Editing a minibinder against an IrrE N-terminal-like protein

The binder covers a largely helical surface of an IrrE N-terminal-like domain-containing protein from Williamsia sp. D3, where nonpolar side chains lie among charged ones and exposed loops. All structures and binding outcomes here are predictions from a model, not measurements.

Target sequence, possibly one domain of the protein: MPSQRWHPWRTLRTRYPEVRVITTVRLPKGLHGYREGATIWISSALNQRQRRCALTHELFHYERAAFPITHAEELIVRRLTACQLITIDELAAAFRWRHDSCEQMAEELWVTRDILADRLHFLDPIEVAELEDALGDDWTQGAL

Starting binder: MSYRFPISDEEFQVEFFKFLVSAFEELMEAIRNGPDPGSPRVRYEIRKLLVLLRIFIFLREDRRRR

Computed backbone of the complex, before any changes:
Amino acid sequence: MPSQRWHPWRTLRTRYPEVRVITTVRLPKGLHGYREGATIWISSALNQRQRRCALTHELFHYERAAFPITHAEELIVRRLTACQLITIDELAAAFRWRHDSCEQMAEELWVTRDILADRLHFLDPIEVAELEDALGDDWTQGAL
Amino acid sequence: MSYRFPISDEEFQVEFFKFLVSAFEELMEAIRNGPDPGSPRVRYEIRKLLVLLRIFIFLREDRRRR
């Protein structure tokens, strides 16, 4: 059976019932999510796709509980978030379908563009080979 | 350290170009510090760079609703 698309609310409901998610208009400008202890704050301005990404990011910060949150820790959380939200099978399938803009690709994968960028940043050797196969050998054949 | 969405197509392209530059630097490092251009490390870095370059060329600004 193919897996359903992963969403953080199932993890919150089953594994972390102590975590409170609060939607607010009061986050500092430029922030879409924030966590203090077991409370996750999400901007009310986010659509559902953006909410999925922001909530996942803050959930990984909660799970890791690192203090202080260094630049290196943020990169770890960004990698975990992107890899959770986009499996390599989903990414390769999106390239096989020929979604040829970053926004079309992000829409298909139901993530934001920054998550897509991070996913492409954090490829391992097996994943590089999978994408190589999905892109095929004919990327120059359309040129005149 | 706050999480932000760099949302524009242009911002994506710039960020991805930085990944291309980093991949090229990793290849150069592998060549400088490795035994020869045929090494497994160098071959992998070349494949990675080429895949990223193909993706960069393939993905473009969304023109569907302009």

The 66-residue binder has two helices. Its N-terminal loop runs past target H32 and D114, helix 1 lies against the target stretch from R113 to H121, and helix 2 reaches from target P125 to F95 before a charged tail begins. Each mutant is made from the running best, initially the starting binder, and compared with it. Edits always name binder residues.

With P6Y/Y44W/F58N/E61K, the modelled interaction gets weaker. On helix 2, F58 lies against target F95, R98, H99 and D100, whereas the smaller, polar asparagine only grazes that patch. W44 keeps target P125 but loses V128, and the loop edits at 6 and 61 add little. Lost surface coverage is a plausible cause.

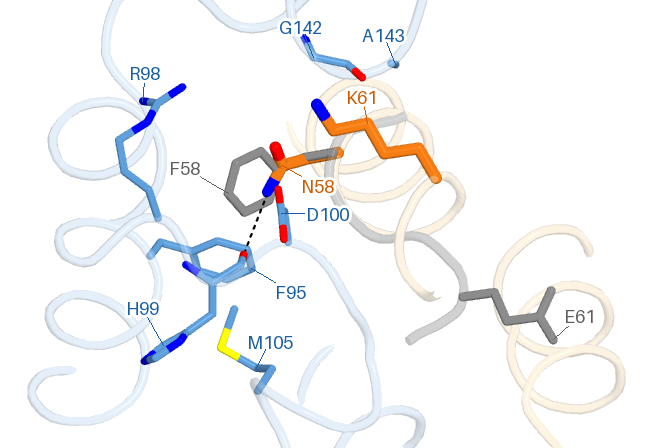
F58N and E61K near target F95, R98, H99 and D100, with old side chains gray, new ones orange and target residues blue. These views use one predicted model apiece and draw its polar contacts as dashes; the text follows the consensus of the predictions, so the two can differ.

Y44P/R47M/L52Y is strongly disfavored by the calculation, which cannot place the binder reliably. All three sites are on helix 2. Proline removes the ring that rests on target P125 and V128 and may distort the helix, while methionine cannot replace R47's salt bridge to target E132.

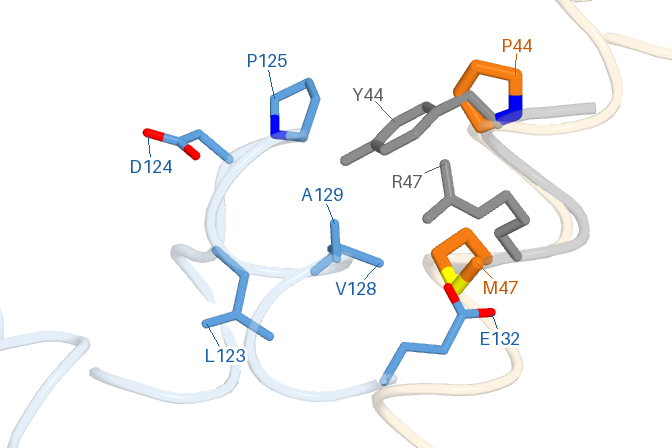
R47M and Y44P, laid onto the earlier design's pose, near target P125, V128 and E132.

Computed binding goes up with R54K/F58R/E61R. R58 stays against target F95 and hydrogen-bonds to its backbone, despite the like charge of target R98 nearby. K54 keeps touching target L135 and W139 and bonding to the G136 backbone, and R61 reaches target G142 and A143. The binder's L50 and L53 also meet target W139. These gains seem to outweigh R60's lost bonds to target D100, and all three edits enter the running best.

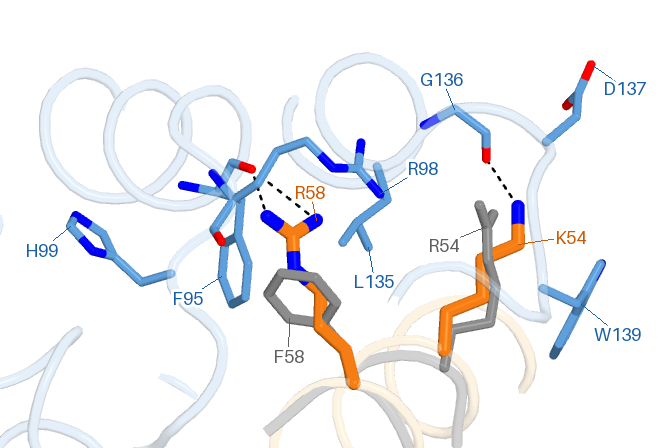
F58R and R54K beside target F95, R98, L135, G136 and W139.

F12Y/L50Q/R58Q is predicted to destabilize the complex severely, leaving no trustworthy arrangement. F12, on helix 1, normally nestles among target C102, R113, L116 and A117, where an added hydroxyl may fit poorly. The glutamines replace a leucine touching target W139 and the arginine bonded to target F95, so any of the three could be responsible.

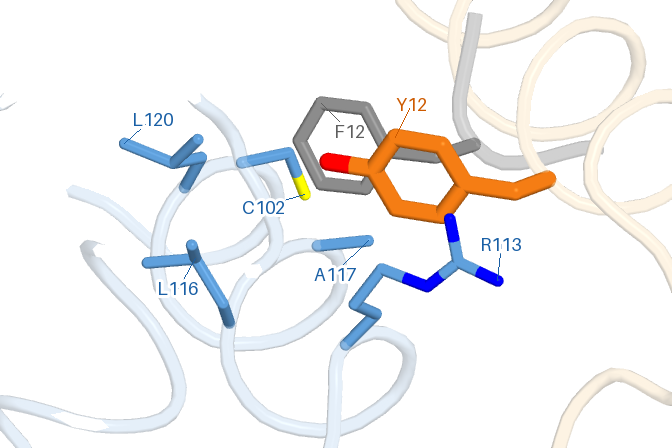
F12Y among target C102, R113, L116, A117 and L120.

The calculation disfavors F5E/F12W/L59D. The larger W12 loses target L116, and D59 trades contact with target F95 and S101 for a hydrogen bond to the C102 backbone. E5 still touches target G30 and H32. New hydrogen bonds form from helix 2, but apparently do not repay the lost nonpolar contact.

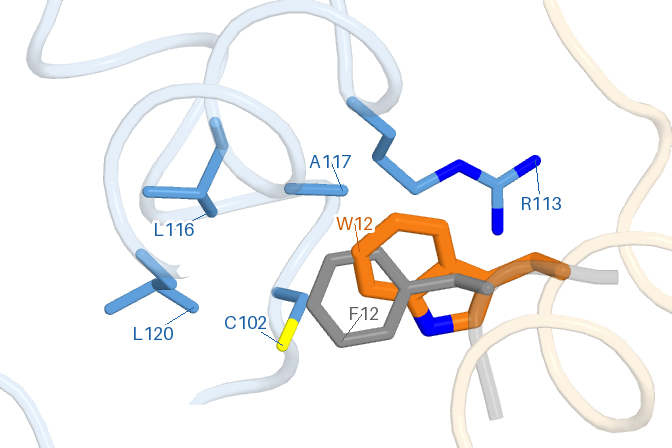
F12W beside target C102, R113, L116 and A117.

For S2Q/F12L/Y44F, computed binding falls sharply. Q2 keeps target L31, and F44 keeps target P125 and V128 while adding D124. The clearest local loss is at L12, which no longer reaches target L116 or A117. This suggests that being hydrophobic is not enough at position 12, and that shape matters too.

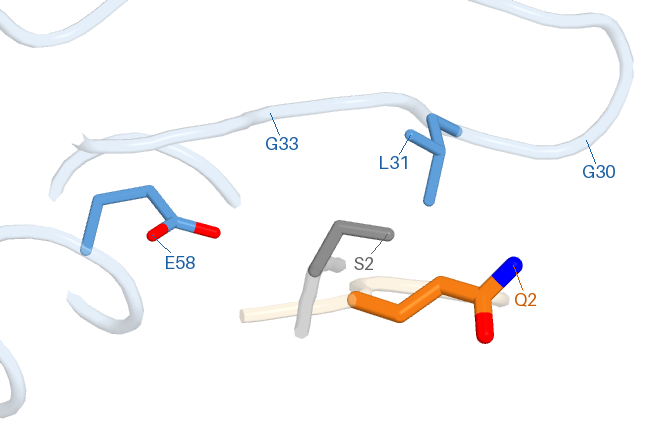
S2Q near target G30, L31, G33 and E58.

Y3N/R4Y/R47N/R61Y makes the modelled interaction weaker. The N-terminal loop shifts, and Y4 takes over Y3's hydrogen bonds to target E58 and T112 while adding backbone bonds to H32 and G33. Y61 touches target A143 and L144. The short, neutral N47, however, loses the salt bridge to target E132, which may outweigh the loop's gains.

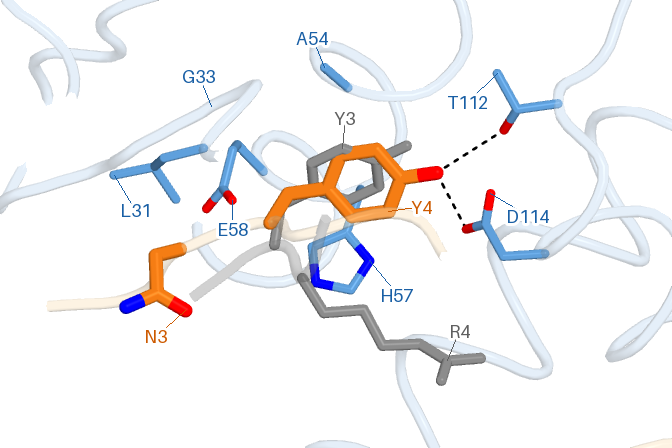
R4Y and Y3N near target G33, H57, E58, T112 and D114, with the old binder laid onto the new pose.

I57L/L59R/R66Y is heavily disfavored, and the model finds no dependable binding mode. At the end of helix 2, I57 normally touches target W139, and L59 touches target F95 and S101. Reshaping one and charging the other could spoil that fit. R66, at the tip of the tail, has little contact to lose.

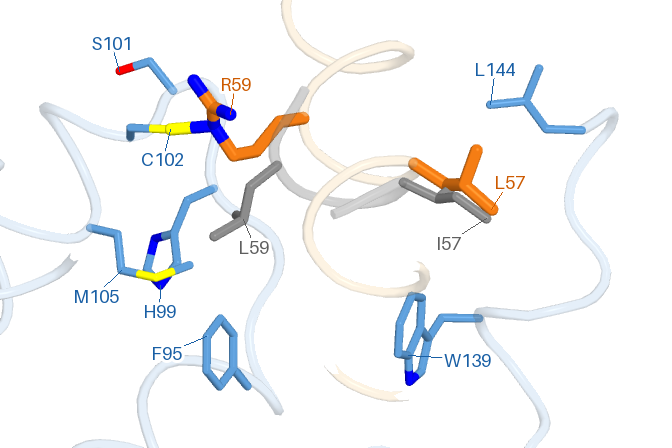
L59R and I57L near target F95, S101, M105 and W139.

Computed binding goes down with F19W/Y44D/R63L. On helix 1, W19 keeps target H121 but loses A117. D44 holds target P125 but not V128, and L63 gives up the tail's salt bridge to target D100. Each edit removes a contact, so the cost may be shared.

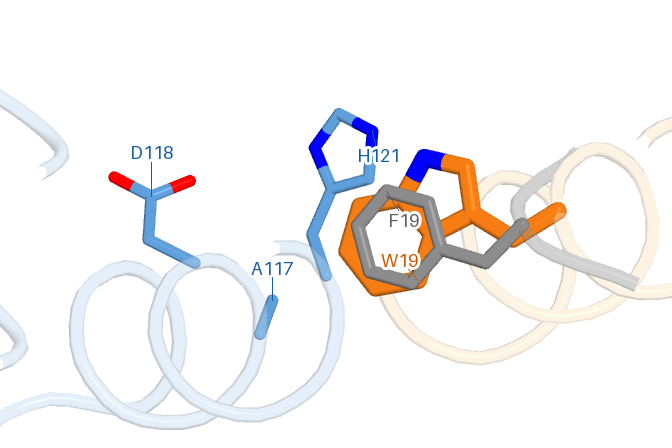
F19W beside target A117, D118 and H121.

R4E/I55L/R58W is predicted to be strongly destabilizing, and the binder's placement becomes uncertain. I55 normally sits among target F95, L120 and L135, a nonpolar cluster that may be sensitive to side-chain branching. W58 puts a bulky ring where arginine bonds to the target's F95 backbone, and E4 reverses a charge in the loop.

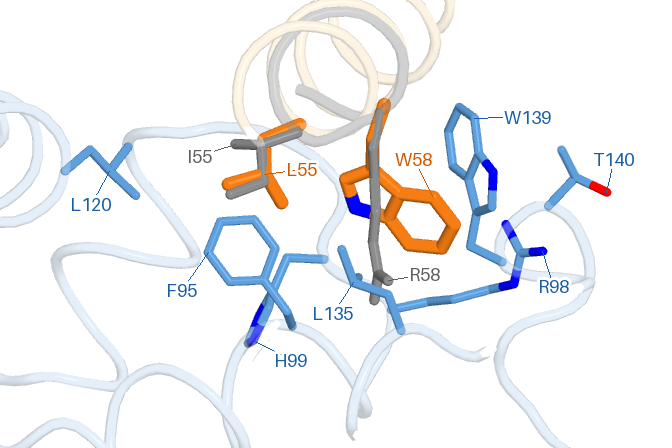
R58W and I55L near target F95, R98, L120, L135 and W139.

Y3F/D9P/L53M leaves computed binding about the same. F3 loses the hydrogen bonds to target E58 and T112 and moves to L31. P9, early in helix 1, touches target R113 instead of C102, and M53 keeps target W139. Those loop bonds appear dispensable, but with no gain the edits are not kept.

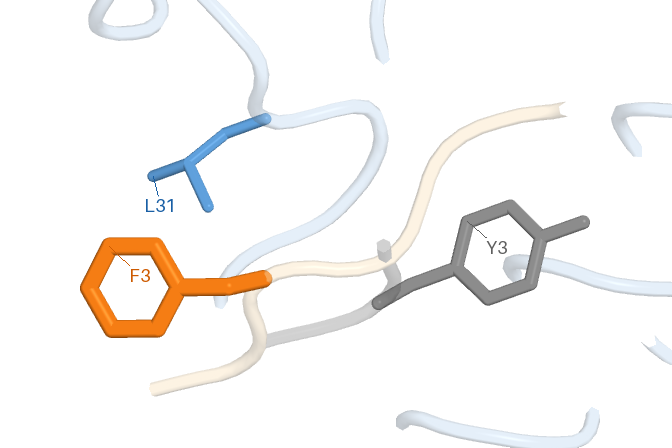
Y3F beside target L31, with the old binder laid onto the new pose.

The modelled interaction gets stronger with F5Y/P6D/I7L/F19I. D6 forms a salt bridge with target R113 and a hydrogen bond to its backbone, despite lying near the acidic D114. L7 preserves the binder's backbone bond to target R113, Y5 keeps target G30 but not H32, and I19 retains target A117 and H121. The new charge pair is an attractive explanation, though it is not tested alone. All four edits join the running best.

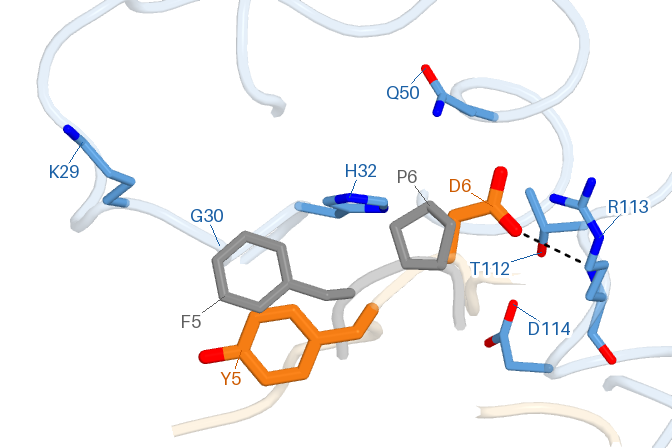
P6D and F5Y near target G30, H32, T112, R113 and D114.

M1S/S2P/S8T has no appreciable effect on the modelled interaction and is set aside. S1 leaves target Y34 and hydrogen-bonds to target E74, while P2 loses serine's bond to target H61. T8, like S8, only brushes target R113. The N-terminal tip seems able to exchange partners at little cost.

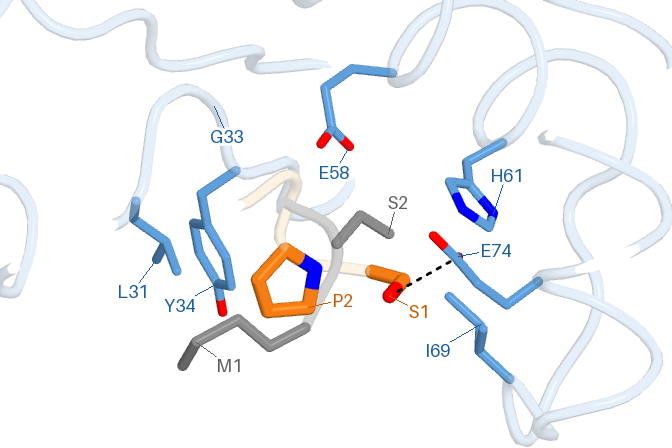
M1S and S2P near target L31, Y34, H61 and E74.

With Y3Q/L7N/Y44W/R47E, computed binding drops steeply and no reliable complex emerges. E47 would face target E132, turning attraction into repulsion. N7 makes a side chain lying along target R113 and D114 polar, and the tyrosines touching target L31 and P125 change too. The charge reversal is one suspect among several.

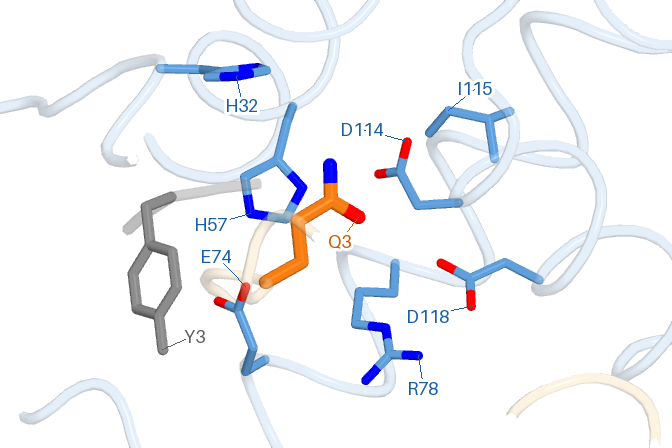
Y3Q, laid onto the earlier design's pose, near target H32, H57, D114 and I115.

The calculation rates S2T/R47Y/R58Y about level with the running best, which stays unchanged. Y47 replaces the salt bridge to target E132 with a hydrogen bond and leans on target V128 and A129, while K54 picks up a salt bridge to that glutamate. Y58 covers target F95 and bonds to the R98 and H99 backbone, and T2 bonds to target E58. Tyrosine's ring and hydroxyl can apparently stand in for arginine here.

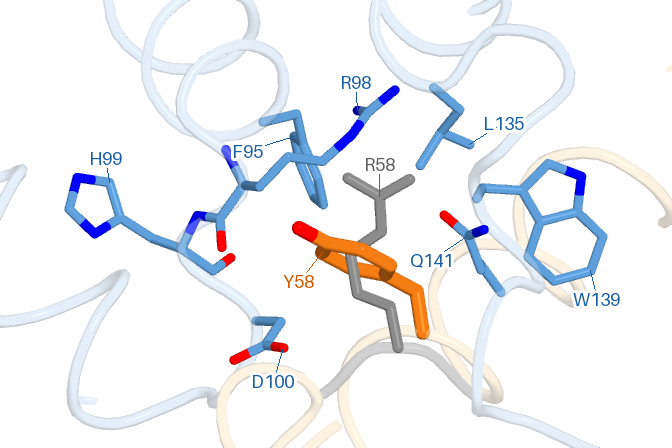
R58Y beside target F95, R98, H99 and D100.

F12Y/F16I/R63K makes the modelled interaction much weaker. Y12 loses target R113, and D6's salt bridge to that arginine disappears as well. I16 still touches target L120, and position 63 has little contact before or after. Both mutants containing F12Y fare very poorly, suggesting that the hydroxyl disturbs this site, though other edits accompany it each time.

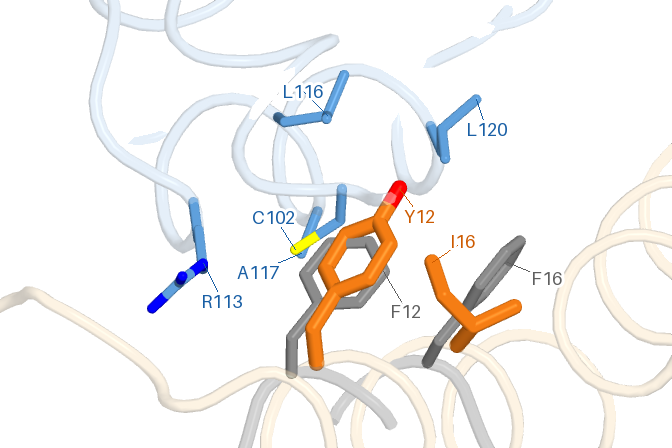
F12Y and F16I near target C102, R113, L116, A117 and L120.

The best design overall carries F5Y/P6D/I7L/F19I/R54K/F58R/E61R. It is predicted to bind more strongly than the start, with a confidently modelled interface.

Final binder: MSYRYDLSDEEFQVEFFKILVSAFEELMEAIRNGPDPGSPRVRYEIRKLLVLLKIFIRLRRDRRRR

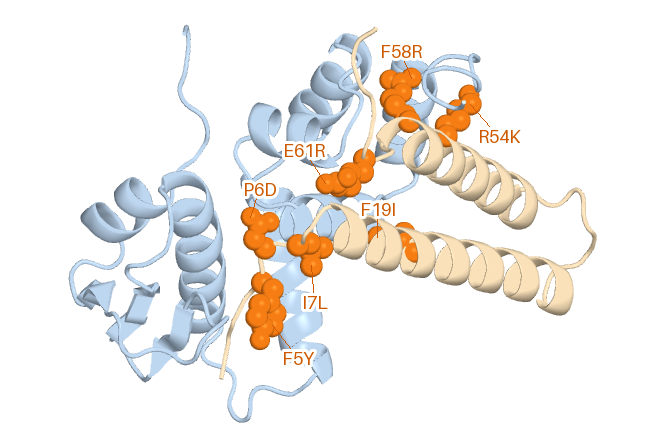
The final complex, with the target pale blue, the binder pale orange and the side chains that differ from the start as orange spheres.

The predictions favor a nonpolar center with well-matched polar contacts around it, although grouped edits make each positional preference an inference. On helix 1, they favor phenylalanine at 12, against target C102, R113, L116 and A117, with F16 on target L120 and isoleucine or phenylalanine at 19 spanning target A117 and H121. On helix 2, the favored designs keep Y44 on target P125 and V128, I55 and L59 on target F95, and hydrophobic side chains at 50, 53 and 57 around target W139, joined by K54.

Among polar contacts, the calculation favors aspartate at 6 beside target R113, followed by leucine or isoleucine at 7. At 47 and 58 it accepts arginine or tyrosine, long side chains that can bond to target E132 and to the target backbone around F95 to H99, respectively. The N-terminal tip appears more forgiving. The changes to avoid are those found in mutants with weaker predicted binding: replacing F12 or Y44, putting a charge at 59, using asparagine, glutamine or tryptophan at 58, and leaving position 47 unable to pair with target E132.